# Antibody edits against the bacterial UPF0235 protein COV73_05960

Target sequence: MIFNIRVSPRASRNRVEQTQDTLKVYLTKPAADGLANAQLIDLLSAHFKIKKYQIRIKSGVKSRNKLVEIDAAI

Starting design, numbered sequentially along each chain: VH: EVQLVESGGGLVQPGGSLRLSCAASGFTFEDIIMNWVRQAPGKGLEWVANIFPDGSSTYYVDSVRGRFTISRDNAKNSLYLQMNSLRAEDTAVYYCARVPEPTGPIVSGPLDYWGQGTLVTVSS VL: DIQMTQSPSTLSASVGDRVTITCRASQSINNLLAWYQQKPRKAPKLLIYKASTLQSGVPSRFSGSGSGTEFTLTISSLQPDDFATYYCQQAYNAPLTFGGGTKVEIK

In silico complex, binder last:
């Protein structure tokens, strides 16, 4: 399944905020490409209780709006 | 208003090549997953391929994998389908279609706007 | 690949009839199912997505239900404009497969 995720870097703490209308992820790391994306995958893995290899960024690698494939029923 | 206009269809012999184009307007093309869908004369709809907004991810139906290449030029608001090694069973009307702008955390894959189609005929 | 089995393939009905079309997925697709209407020589038109959500501008006589593997499209009172072919499509995983279609004809 494909998820639309809004990312907010340089937040005070890591968290996931999910509503029926949005999926927002707050990251403490700066918006450097590899660091923010790796932290995003770690946080989604922990939040949904799934493996990191089930999470793939399909679009928006350098954007705050990311399309992420999650290979699990969540 | 959303518009999608396909072009590049025509008559070609088996083994030939064609390149289809889809000109998009009325939405932020670079944010949208784009698709090709085909329909053989008198037959049902067949999903062919899609491409993600930044162009880095693509999927194909097995029958066209290795022969067709989907691509996009976000600066020109254009979607393409390069069709090589064409076969008689590739004869169809080809539609471009878009996935709607996401309004929630799950991107459903419905196709909310379609072009009018371009006919490809592969015949000796 | 997820197979989509649509039934019936052809349906004869009169104006005012209640029409029900079914679609079955070979595996669970949650609610990620769309319904389309297609008239001859025209592009398909999205009617319903997420199994039960009406697309903007679609008349309220159209409704969808189901989840998992079994889905229905219902037209509560068939109108002359509704004689067309209807397709389901799963939007769960690529390839995003369609059902075989249901042609709704005048009786």
């Amino acid at each position: 399944m494909i998820f639309n995720i809004r990312v907010s870097p340089r937040a005070s703490r890591n968290r996931v905020e999910q509503t029926q209308d949005t999926l927002k992820v707050y990251l403490t790391k700066p918006a450097a490409d590899g660091l923010a994306n790796a932290q995003l995958i770690d946080l989604l893995s922990a939040h949904f209780k799934i493996k990191k290899y089930q999470i793939r960024i399909k679009s928006g690698v350098k954007s705050r709006n990311k399309l992420v494939e999650i290979d699990a029923a969540i | 208003e959303v518009q999608l206009v396909e072009s590049g269809g025509g008559l070609v012999q088996p083994g030939g090549s064609l390149r289809l184009s889809c000109a998009a307007s009325g939405f932020t093309f670079e944010d949208i997953i784009m698709n090709w869908v085909r329909q053989a004369p008198g037959k049902g709809l067949e999903w062919v391929a899609n491409i993600f907004p930044d162009g880095s991810s693509t999927y194909y139906v097995d029958s066209v994998r290795g022969r067709f290449t989907i691509s996009r030029d976000n600066a020109k608001n254009s979607l393409y389908l390069q069709m090589n090694s064409l076969r008689a069973e590739d004869t169809a009307v080809y539609y471009c279609a878009r996935v709607p702008e996401p309004t929630g955390p799950i991107v459903s894959g419905p196709l909310d706007y379609w072009g009018q189609g371009t006919l490809v005929t592969v015949s000796s | 690949d997820i197979q989509m089995t649509q039934s019936p393939s052809t349906l004869s009905a009169s104006v005012g009839d209640r029409v029900t079309i079914t679609c079955r997925a070979s595996q669970s697709i949650n609610n990620l199912l769309a319904w389309y209407q297609q008239k001859p020589r025209k592009a398909p038109k999205l009617l319903i997505y997420k199994a039960s959500t009406l697309q903007s501008g679609v008349p309220s006589r159209f409704s969808g239900s189901g989840s998992g593997t079994e889905f229905t499209l219902t037209i509560s009172s068939l109108q002359p404009d509704d004689f067309a072919t209807y397709y389901c499509q799963q939007a769960y995983n690529a390839p995003l497969t369609f059902g075989g279609g249901t042609k709704v004809e005048i009786k």

Every structure and binding outcome here is a computed prediction, with no laboratory measurement behind it.

## Heavy-chain p.Asp54Thr, p.Ser56Met and p.Thr103Ser

Q: In CDR-H2, Asp54 hydrogen-bonds to target Ser59, and Ser56 to the backbone of target Lys58. In CDR-H3, Thr103 grazes target Asp21. What happens when all three change?

A: The variant is a predicted loss. It has no reliable modelled position on the target, so the cause stays unclear.

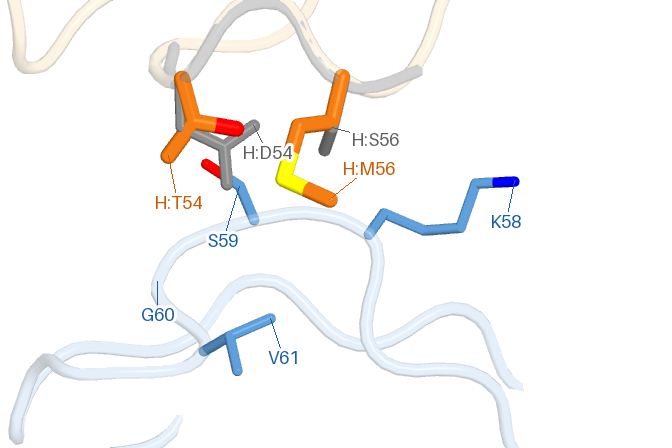
Heavy-chain p.Asp54Thr and p.Ser56Met overlaid on the earlier pose near target Lys58 and Ser59, with old side chains gray, new ones orange and target residues blue. Dashes in these pictures mark polar contacts in a single prediction; some don't hold up in repeat predictions, and the text doesn't count them.

## Heavy-chain p.Pro53Ser, p.Asp54Gln and p.Pro105Leu

Q: Pro53 rests on target Ser59 and Leu67, and Asp54 bonds to Ser59. Pro105 lies along target Gln20 to Leu23, its backbone bonded to Asn4. Can they be replaced together?

A: Predicted binding falls, again without a trustworthy pose. Removing prolines may loosen both loops, but no single edit can be blamed.

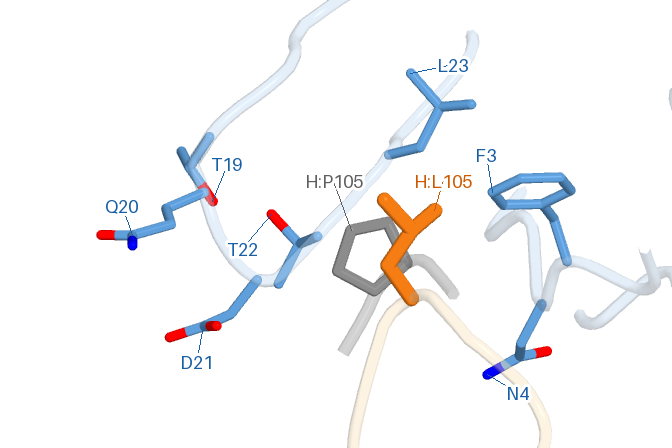
Heavy-chain p.Pro105Leu near target Asn4, Thr22 and Leu23.

## Heavy-chain p.Pro105Phe and p.Pro110Arg, light-chain p.Tyr92Lys

Q: Pro105 sits against target Thr22 and Leu23, Pro110 has no lasting target contact, and light-chain Tyr92 touches target Met1. What do an aromatic ring and two positive charges bring?

A: A large predicted gain makes this the working design. Phe105 reaches target Phe3, Thr22, Leu23 and Ile74, and its backbone bonds to Asp21 as well as Asn4. Heavy-chain Gly104 also bonds to Asn4. Lys92 still touches Met1, while Arg110 makes no stable contact.

Phenylalanine plausibly helps by covering a hydrophobic patch and supplying the backbone NH that proline lacks, though this variant cannot separate the edits.

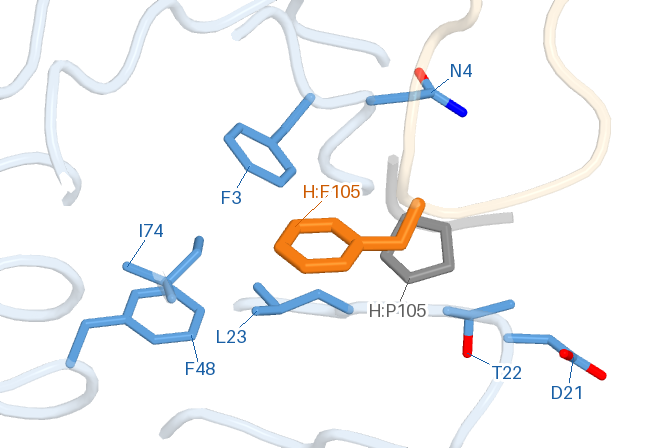
Heavy-chain p.Pro105Phe with target Phe3, Leu23, Phe48 and Ile74.

## Heavy-chain p.Ile33Thr

Q: Ile33, in CDR-H1, leans on target Leu67. Does a smaller, more polar side chain matter?

A: The prediction hardly moves, and Ile33 stays. Threonine only brushes Leu67, suggesting that close packing here contributes little.

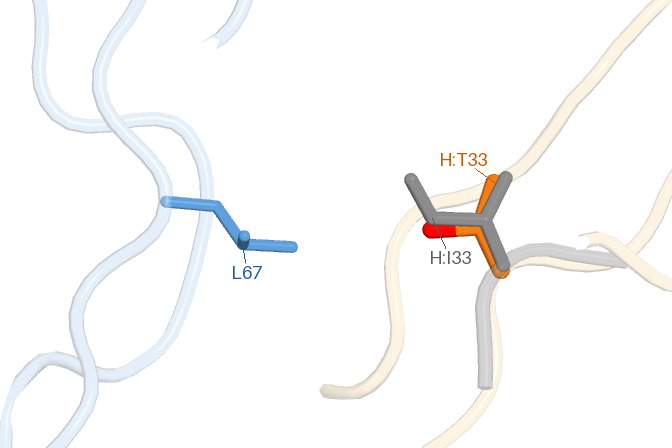
Heavy-chain p.Ile33Thr beside target Leu67.

## Heavy-chain p.Gly104Ser

Q: The backbone of Gly104 hydrogen-bonds to target Asn4. What does adding a small side chain do?

A: Predicted binding holds level, so glycine remains. Ser104 only skims target Asn4 and Asp21, while neighboring Phe105 picks up target Ile5. The lost bond may be dispensable, or offset by that packing.

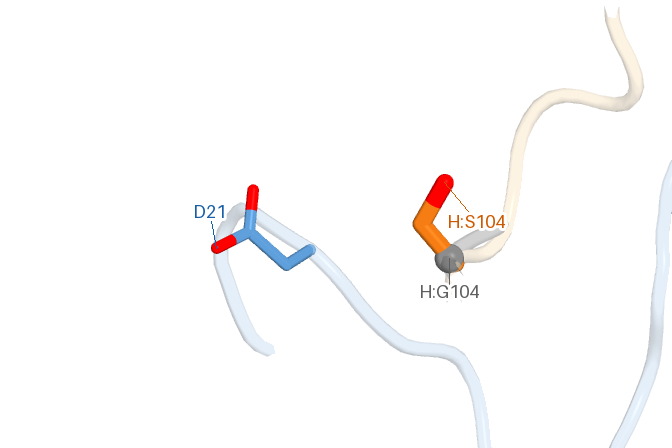
Heavy-chain p.Gly104Ser near target Asp21.

## Heavy-chain p.Ile33Tyr

Q: How does a large aromatic residue fare where Ile33 meets target Leu67?

A: It brings a large predicted loss. Tyr33 still contacts Leu67, but heavy-chain Asp54 and Ser57 lose hydrogen bonds to target Ser59 and Lys58. Since threonine is tolerated, the likely problem is bulk displacing CDR-H2.

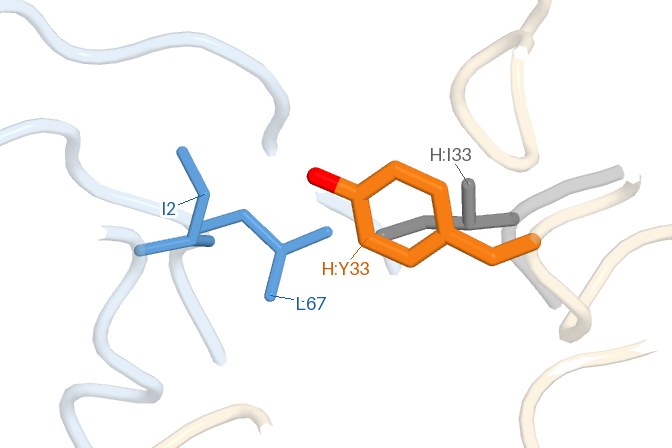
Heavy-chain p.Ile33Tyr with target Ile2 and Leu67.

## Heavy-chain p.Asp54Ser and p.Ser57Lys

Q: Asp54 now hydrogen-bonds to target Ser59 and the Gly60 backbone, and Ser57 to the Lys58 backbone. How do serine and lysine compare?

A: The pair gives a predicted loss. Both still touch the target, but their hydrogen bonds vanish, as does that of heavy-chain Ser56. Ser54 may be too short to replace aspartate, and Lys57 puts positive charge beside target Lys58.

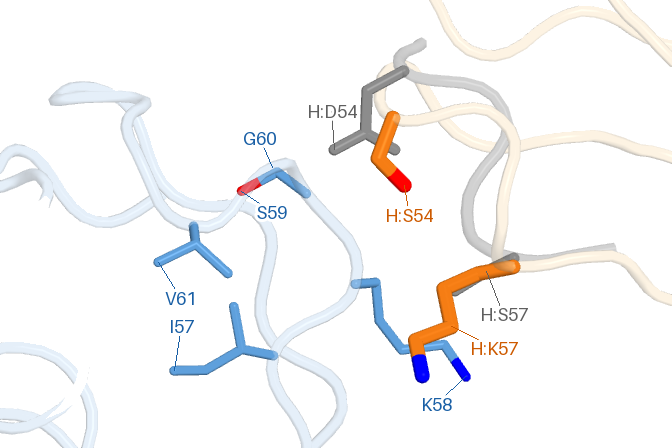
Heavy-chain p.Asp54Ser and p.Ser57Lys along target Lys58, Ser59 and Gly60.

## Light-chain p.Lys92Phe

Q: Lys92, in CDR-L3, lies against target Met1. What if it becomes aromatic?

A: There is no real predicted change, and lysine stays. Phe92 meets Met1 too, so either a lysine's hydrocarbon stem or a ring seems adequate.

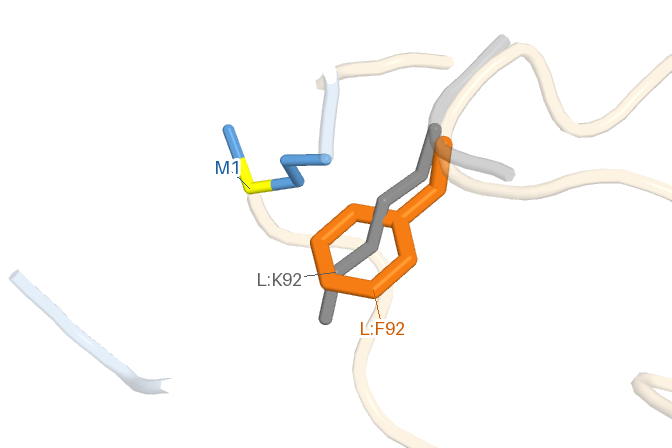
Light-chain p.Lys92Phe beside target Met1.

## Heavy-chain p.Ser57Arg, light-chain p.Asn30Tyr

Q: Ser57 bonds to the backbone of target Lys58, while light-chain Asn30, in CDR-L1, scarcely reaches target Met1. What follows from enlarging both?

A: The predicted loss is large. Tyr30 settles against Met1, but Arg57 sits close to target Arg56 and Lys58, and heavy-chain Asp54 loses its bonds to target Ser59. Charge repulsion is a plausible cause, consistent with the Lys57 variant, although neither edit is tested alone.

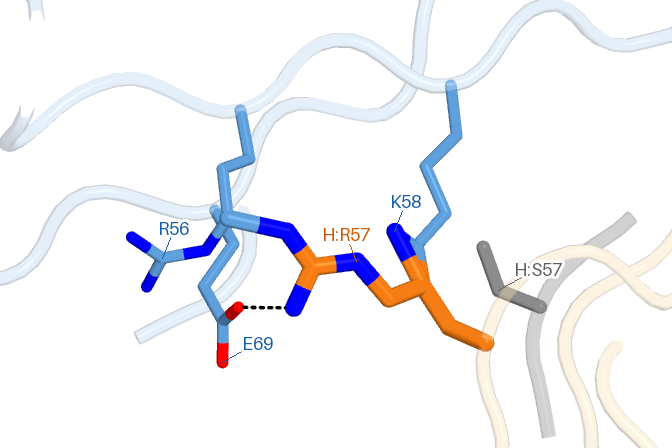
Heavy-chain p.Ser57Arg near target Arg56, Lys58 and Glu69.

## Heavy-chain p.Val107Trp, light-chain p.Leu32Lys

Q: Val107 pairs backbone to backbone with target Ile2 and nestles against Ile2, Phe3 and Asn4. Light-chain Leu32 touches target Met1. How do tryptophan and lysine fare?

A: Predicted binding drops sharply, and no dependable pose emerges. Tryptophan could crowd the strand pairing, or lysine could spoil a hydrophobic contact, but both ideas remain guesses.

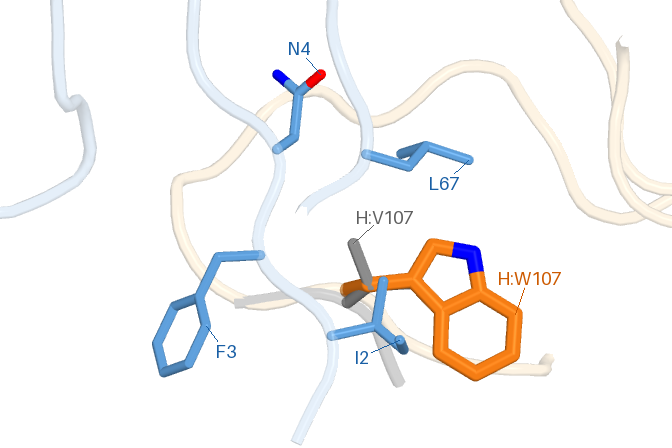
Heavy-chain p.Val107Trp near target Ile2, Phe3 and Asn4.

## Heavy-chain p.Gly109Leu

Q: Gly109, in CDR-H3, has no consistent contact with the target. Does a leucine make a difference?

A: The result is a predicted gain, and the variant becomes the working design. Leu109 just reaches target Ile2, while heavy-chain Ile106 loses touch with Met1. These contacts hardly explain the gain; replacing a flexible glycine may steady the loop.

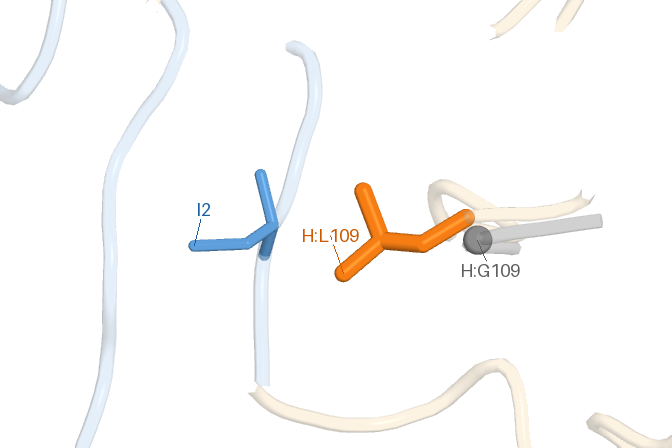
Heavy-chain p.Gly109Leu near target Ile2.

## Heavy-chain p.Asp54Ser, p.Gly104Glu and p.Phe105Tyr

Q: Asp54 bonds to target Ser59 and Gly60, Gly104 bonds to Asn4, and Phe105 covers Phe3, Thr22 and Leu23. What comes of changing all three?

A: Together they produce a large predicted loss. Ser54 trades those bonds for one to the target Lys58 backbone, and Tyr105 adds a bond to target Gln18. Glu104 lands near target Asp21, so repulsion may contribute, especially as neutral serine is tolerated at 104.

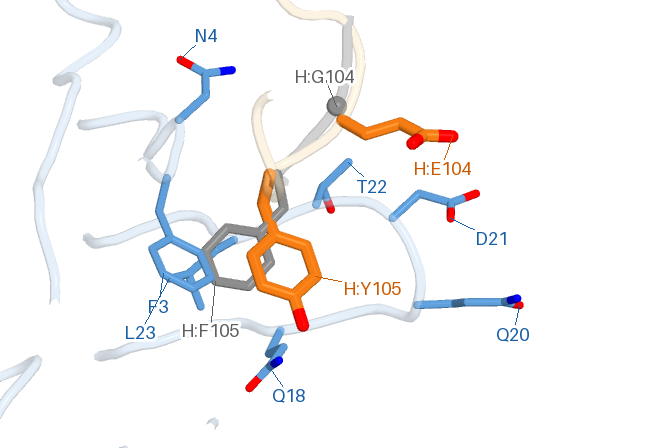
Heavy-chain p.Phe105Tyr and p.Gly104Glu with target Asn4, Gln18 and Asp21.

## Heavy-chain p.Ser56Arg and p.Glu101Lys

Q: Ser56 bonds to the backbone of target Lys58, and Glu101, in CDR-H3, makes no regular contact. What does positive charge do at these sites?

A: It yields a predicted gain, and both edits join the working design. Arg56 has no persistent target contact, and Lys101 only grazes target Asn65. Heavy-chain Asp54, however, now pairs backbone to backbone with target Lys58. CDR-H2 may be better seated, but the contacts do not reveal which edit helps.

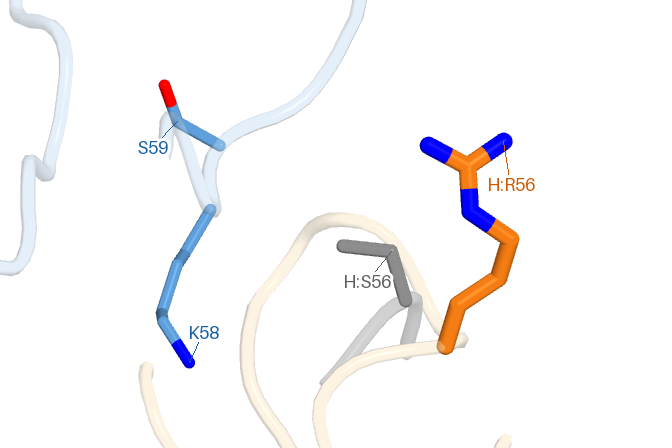
Heavy-chain p.Ser56Arg near target Lys58 and Ser59.

## Heavy-chain p.Phe105Gln

Q: Phe105 now contacts target Phe3, Thr22, Leu23, Phe48 and Ile74. Can a polar side chain take its place?

A: On its own, this edit is a predicted loss. Gln105 keeps the backbone bonds and adds hydrogen bonds to target Gln18, Thr19 and Gln20, but gives up Phe3, Phe48 and Ile74. Polar groups already bond well with water, so the new bonds probably cannot repay the lost hydrophobic burial.

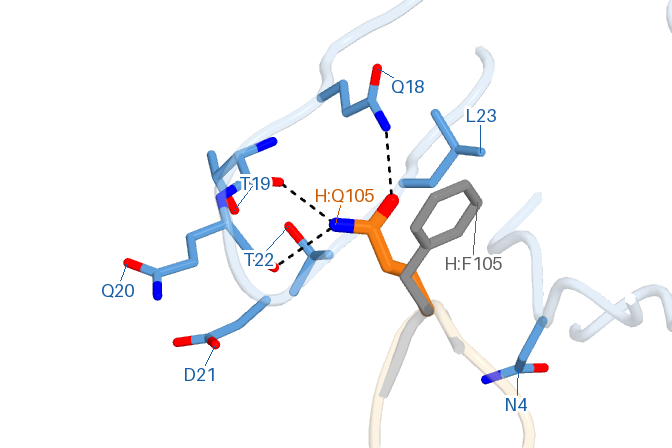
Heavy-chain p.Phe105Gln with target Gln18, Thr19 and Gln20.

## Heavy-chain p.Asp54Gly and p.Phe105Ala

Q: Asp54 lies against target Lys58 and Ser59, and Phe105 fills the patch around Phe3. What happens when both are trimmed?

A: A predicted loss follows. Gly54 makes no lasting contact. Ala105 retains its backbone bonds and touches target Thr22 and Leu23, but falls short of Phe3, Phe48 and Ile74. Lost packing at either site could be responsible.

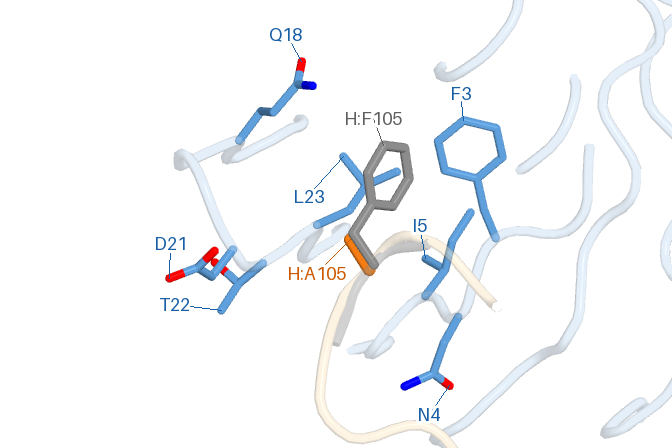
Heavy-chain p.Phe105Ala near target Phe3, Thr22 and Leu23.

## Heavy-chain p.Tyr59Gln

Q: Tyr59, in CDR-H2, hydrogen-bonds to target Lys58 and Glu69. How does glutamine compare?

A: The predictions come out about even, and tyrosine stays. Gln59 barely reaches Glu69, and heavy-chain Asp54 lets go of Lys58. Heavy-chain Phe52 and Pro53 gain packing against target Ser59, which may compensate.

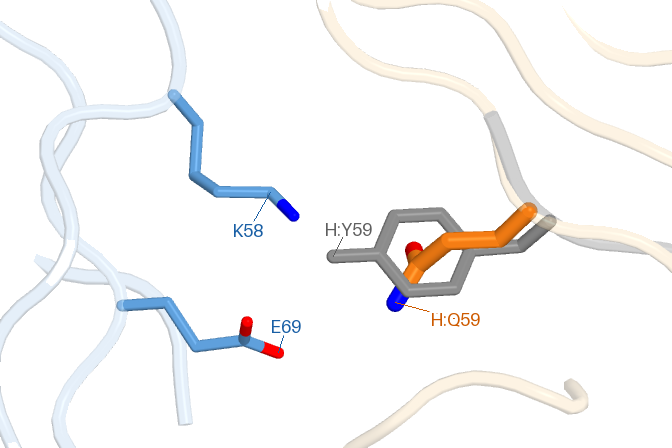
Heavy-chain p.Tyr59Gln with target Lys58 and Glu69.

## Heavy-chain p.Lys101Glu and p.Phe105Pro, light-chain p.Lys92Tyr

Q: Lys101 brushes target Asn65, Phe105 covers the hydrophobic patch, and light-chain Lys92 touches target Met1. What if all three return to their starting residues?

A: The variant shows a large predicted loss. Glu101 has no stable contact, and Tyr92 still meets Met1. Pro105 loses the backbone bond to target Asp21 and the packing against Phe3, Leu23, Phe48 and Ile74. That makes proline the leading suspect, though Glu101 may contribute.

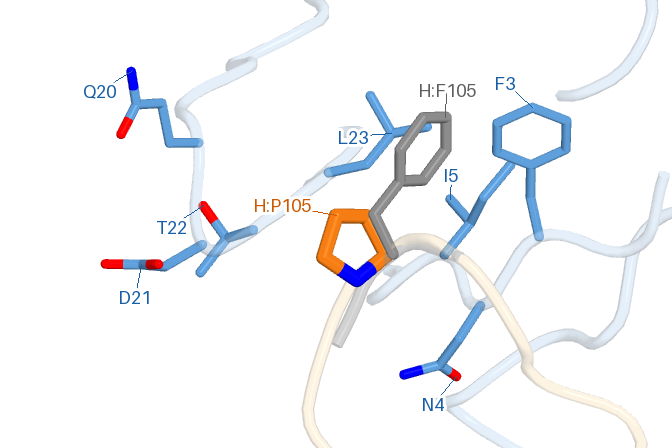
Heavy-chain p.Phe105Pro near target Phe3, Asn4 and Asp21.

## Heavy-chain p.Pro53Asn and p.Phe105Tyr

Q: Pro53 rests on target Leu67, and the Phe105 ring reaches target Phe48 and Ile74. What does making both more polar do?

A: The outcome is a predicted loss. Asn53 shifts to target Ser59, and heavy-chain Asp54 loses its pairing with Lys58. Tyr105 bonds to target Gln18 but leaves Phe48 and Ile74. Its hydroxyl may draw the ring toward polar neighbors, though the edit at 53 could matter as much.

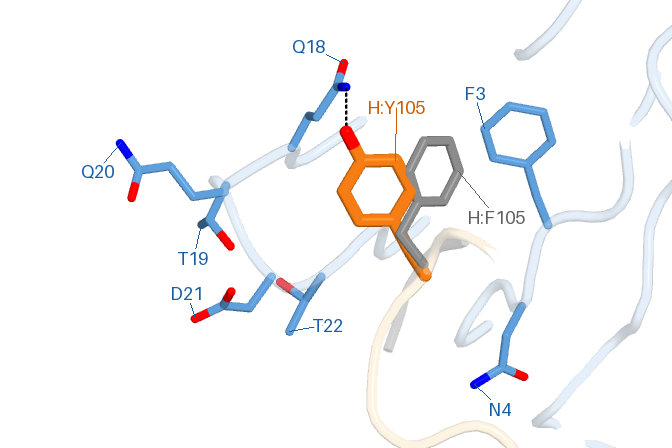
Heavy-chain p.Phe105Tyr with target Phe3, Gln18 and Asp21.

## The final design

The best design overall carries heavy-chain p.Ser56Arg, p.Glu101Lys, p.Pro105Phe, p.Gly109Leu and p.Pro110Arg, plus light-chain p.Tyr92Lys. It shows a large predicted gain over the start, with a confidently modelled interface.

Final sequences: VH: EVQLVESGGGLVQPGGSLRLSCAASGFTFEDIIMNWVRQAPGKGLEWVANIFPDGRSTYYVDSVRGRFTISRDNAKNSLYLQMNSLRAEDTAVYYCARVPKPTGFIVSLRLDYWGQGTLVTVSS VL: DIQMTQSPSTLSASVGDRVTITCRASQSINNLLAWYQQKPRKAPKLLIYKASTLQSGVPSRFSGSGSGTEFTLTISSLQPDDFATYYCQQAKNAPLTFGGGTKVEIK

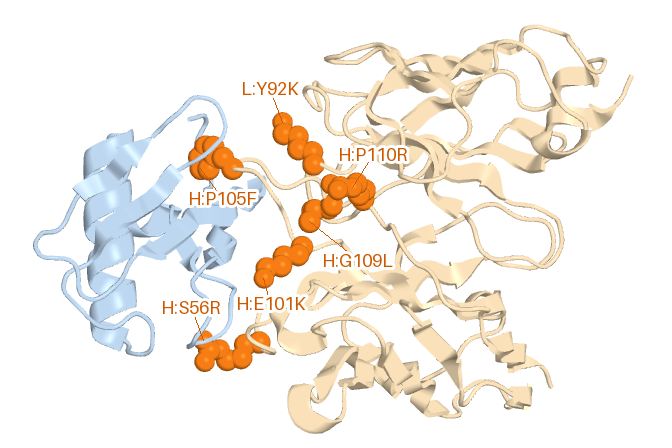
The whole final complex, with the target pale blue, the binder pale orange and side chains that differ from the start as orange spheres.

## What this target wants from a binder

The predictions favor a CDR-H3 that pairs with the target's first strand, with heavy-chain Val107 bonded to Ile2 and heavy-chain Phe105 to Asn4 and nearby Asp21. Position 105 does best with a nonpolar aromatic ring reaching target Phe3, Leu23, Phe48 and Ile74. Leucine is preferred to glycine at heavy-chain 109, for reasons that remain uncertain.

CDR-H2 holds target Lys58 and Ser59. Here the predictions favor keeping heavy-chain Phe52, Pro53, Asp54 and a small, neutral Ser57, although none is tested alone. Target Met1 is met by light-chain Leu32 and by position 92, where lysine and phenylalanine serve about equally. Heavy-chain 33 accepts isoleucine or threonine, and 59 tyrosine or glutamine.

The clearest things to avoid are tyrosine's bulk at heavy-chain 33 and glutamine in place of the ring at 105. Combined edits also caution against positive charge at heavy-chain 57, negative charge at 104, and tryptophan at 107 together with lysine at light-chain 32.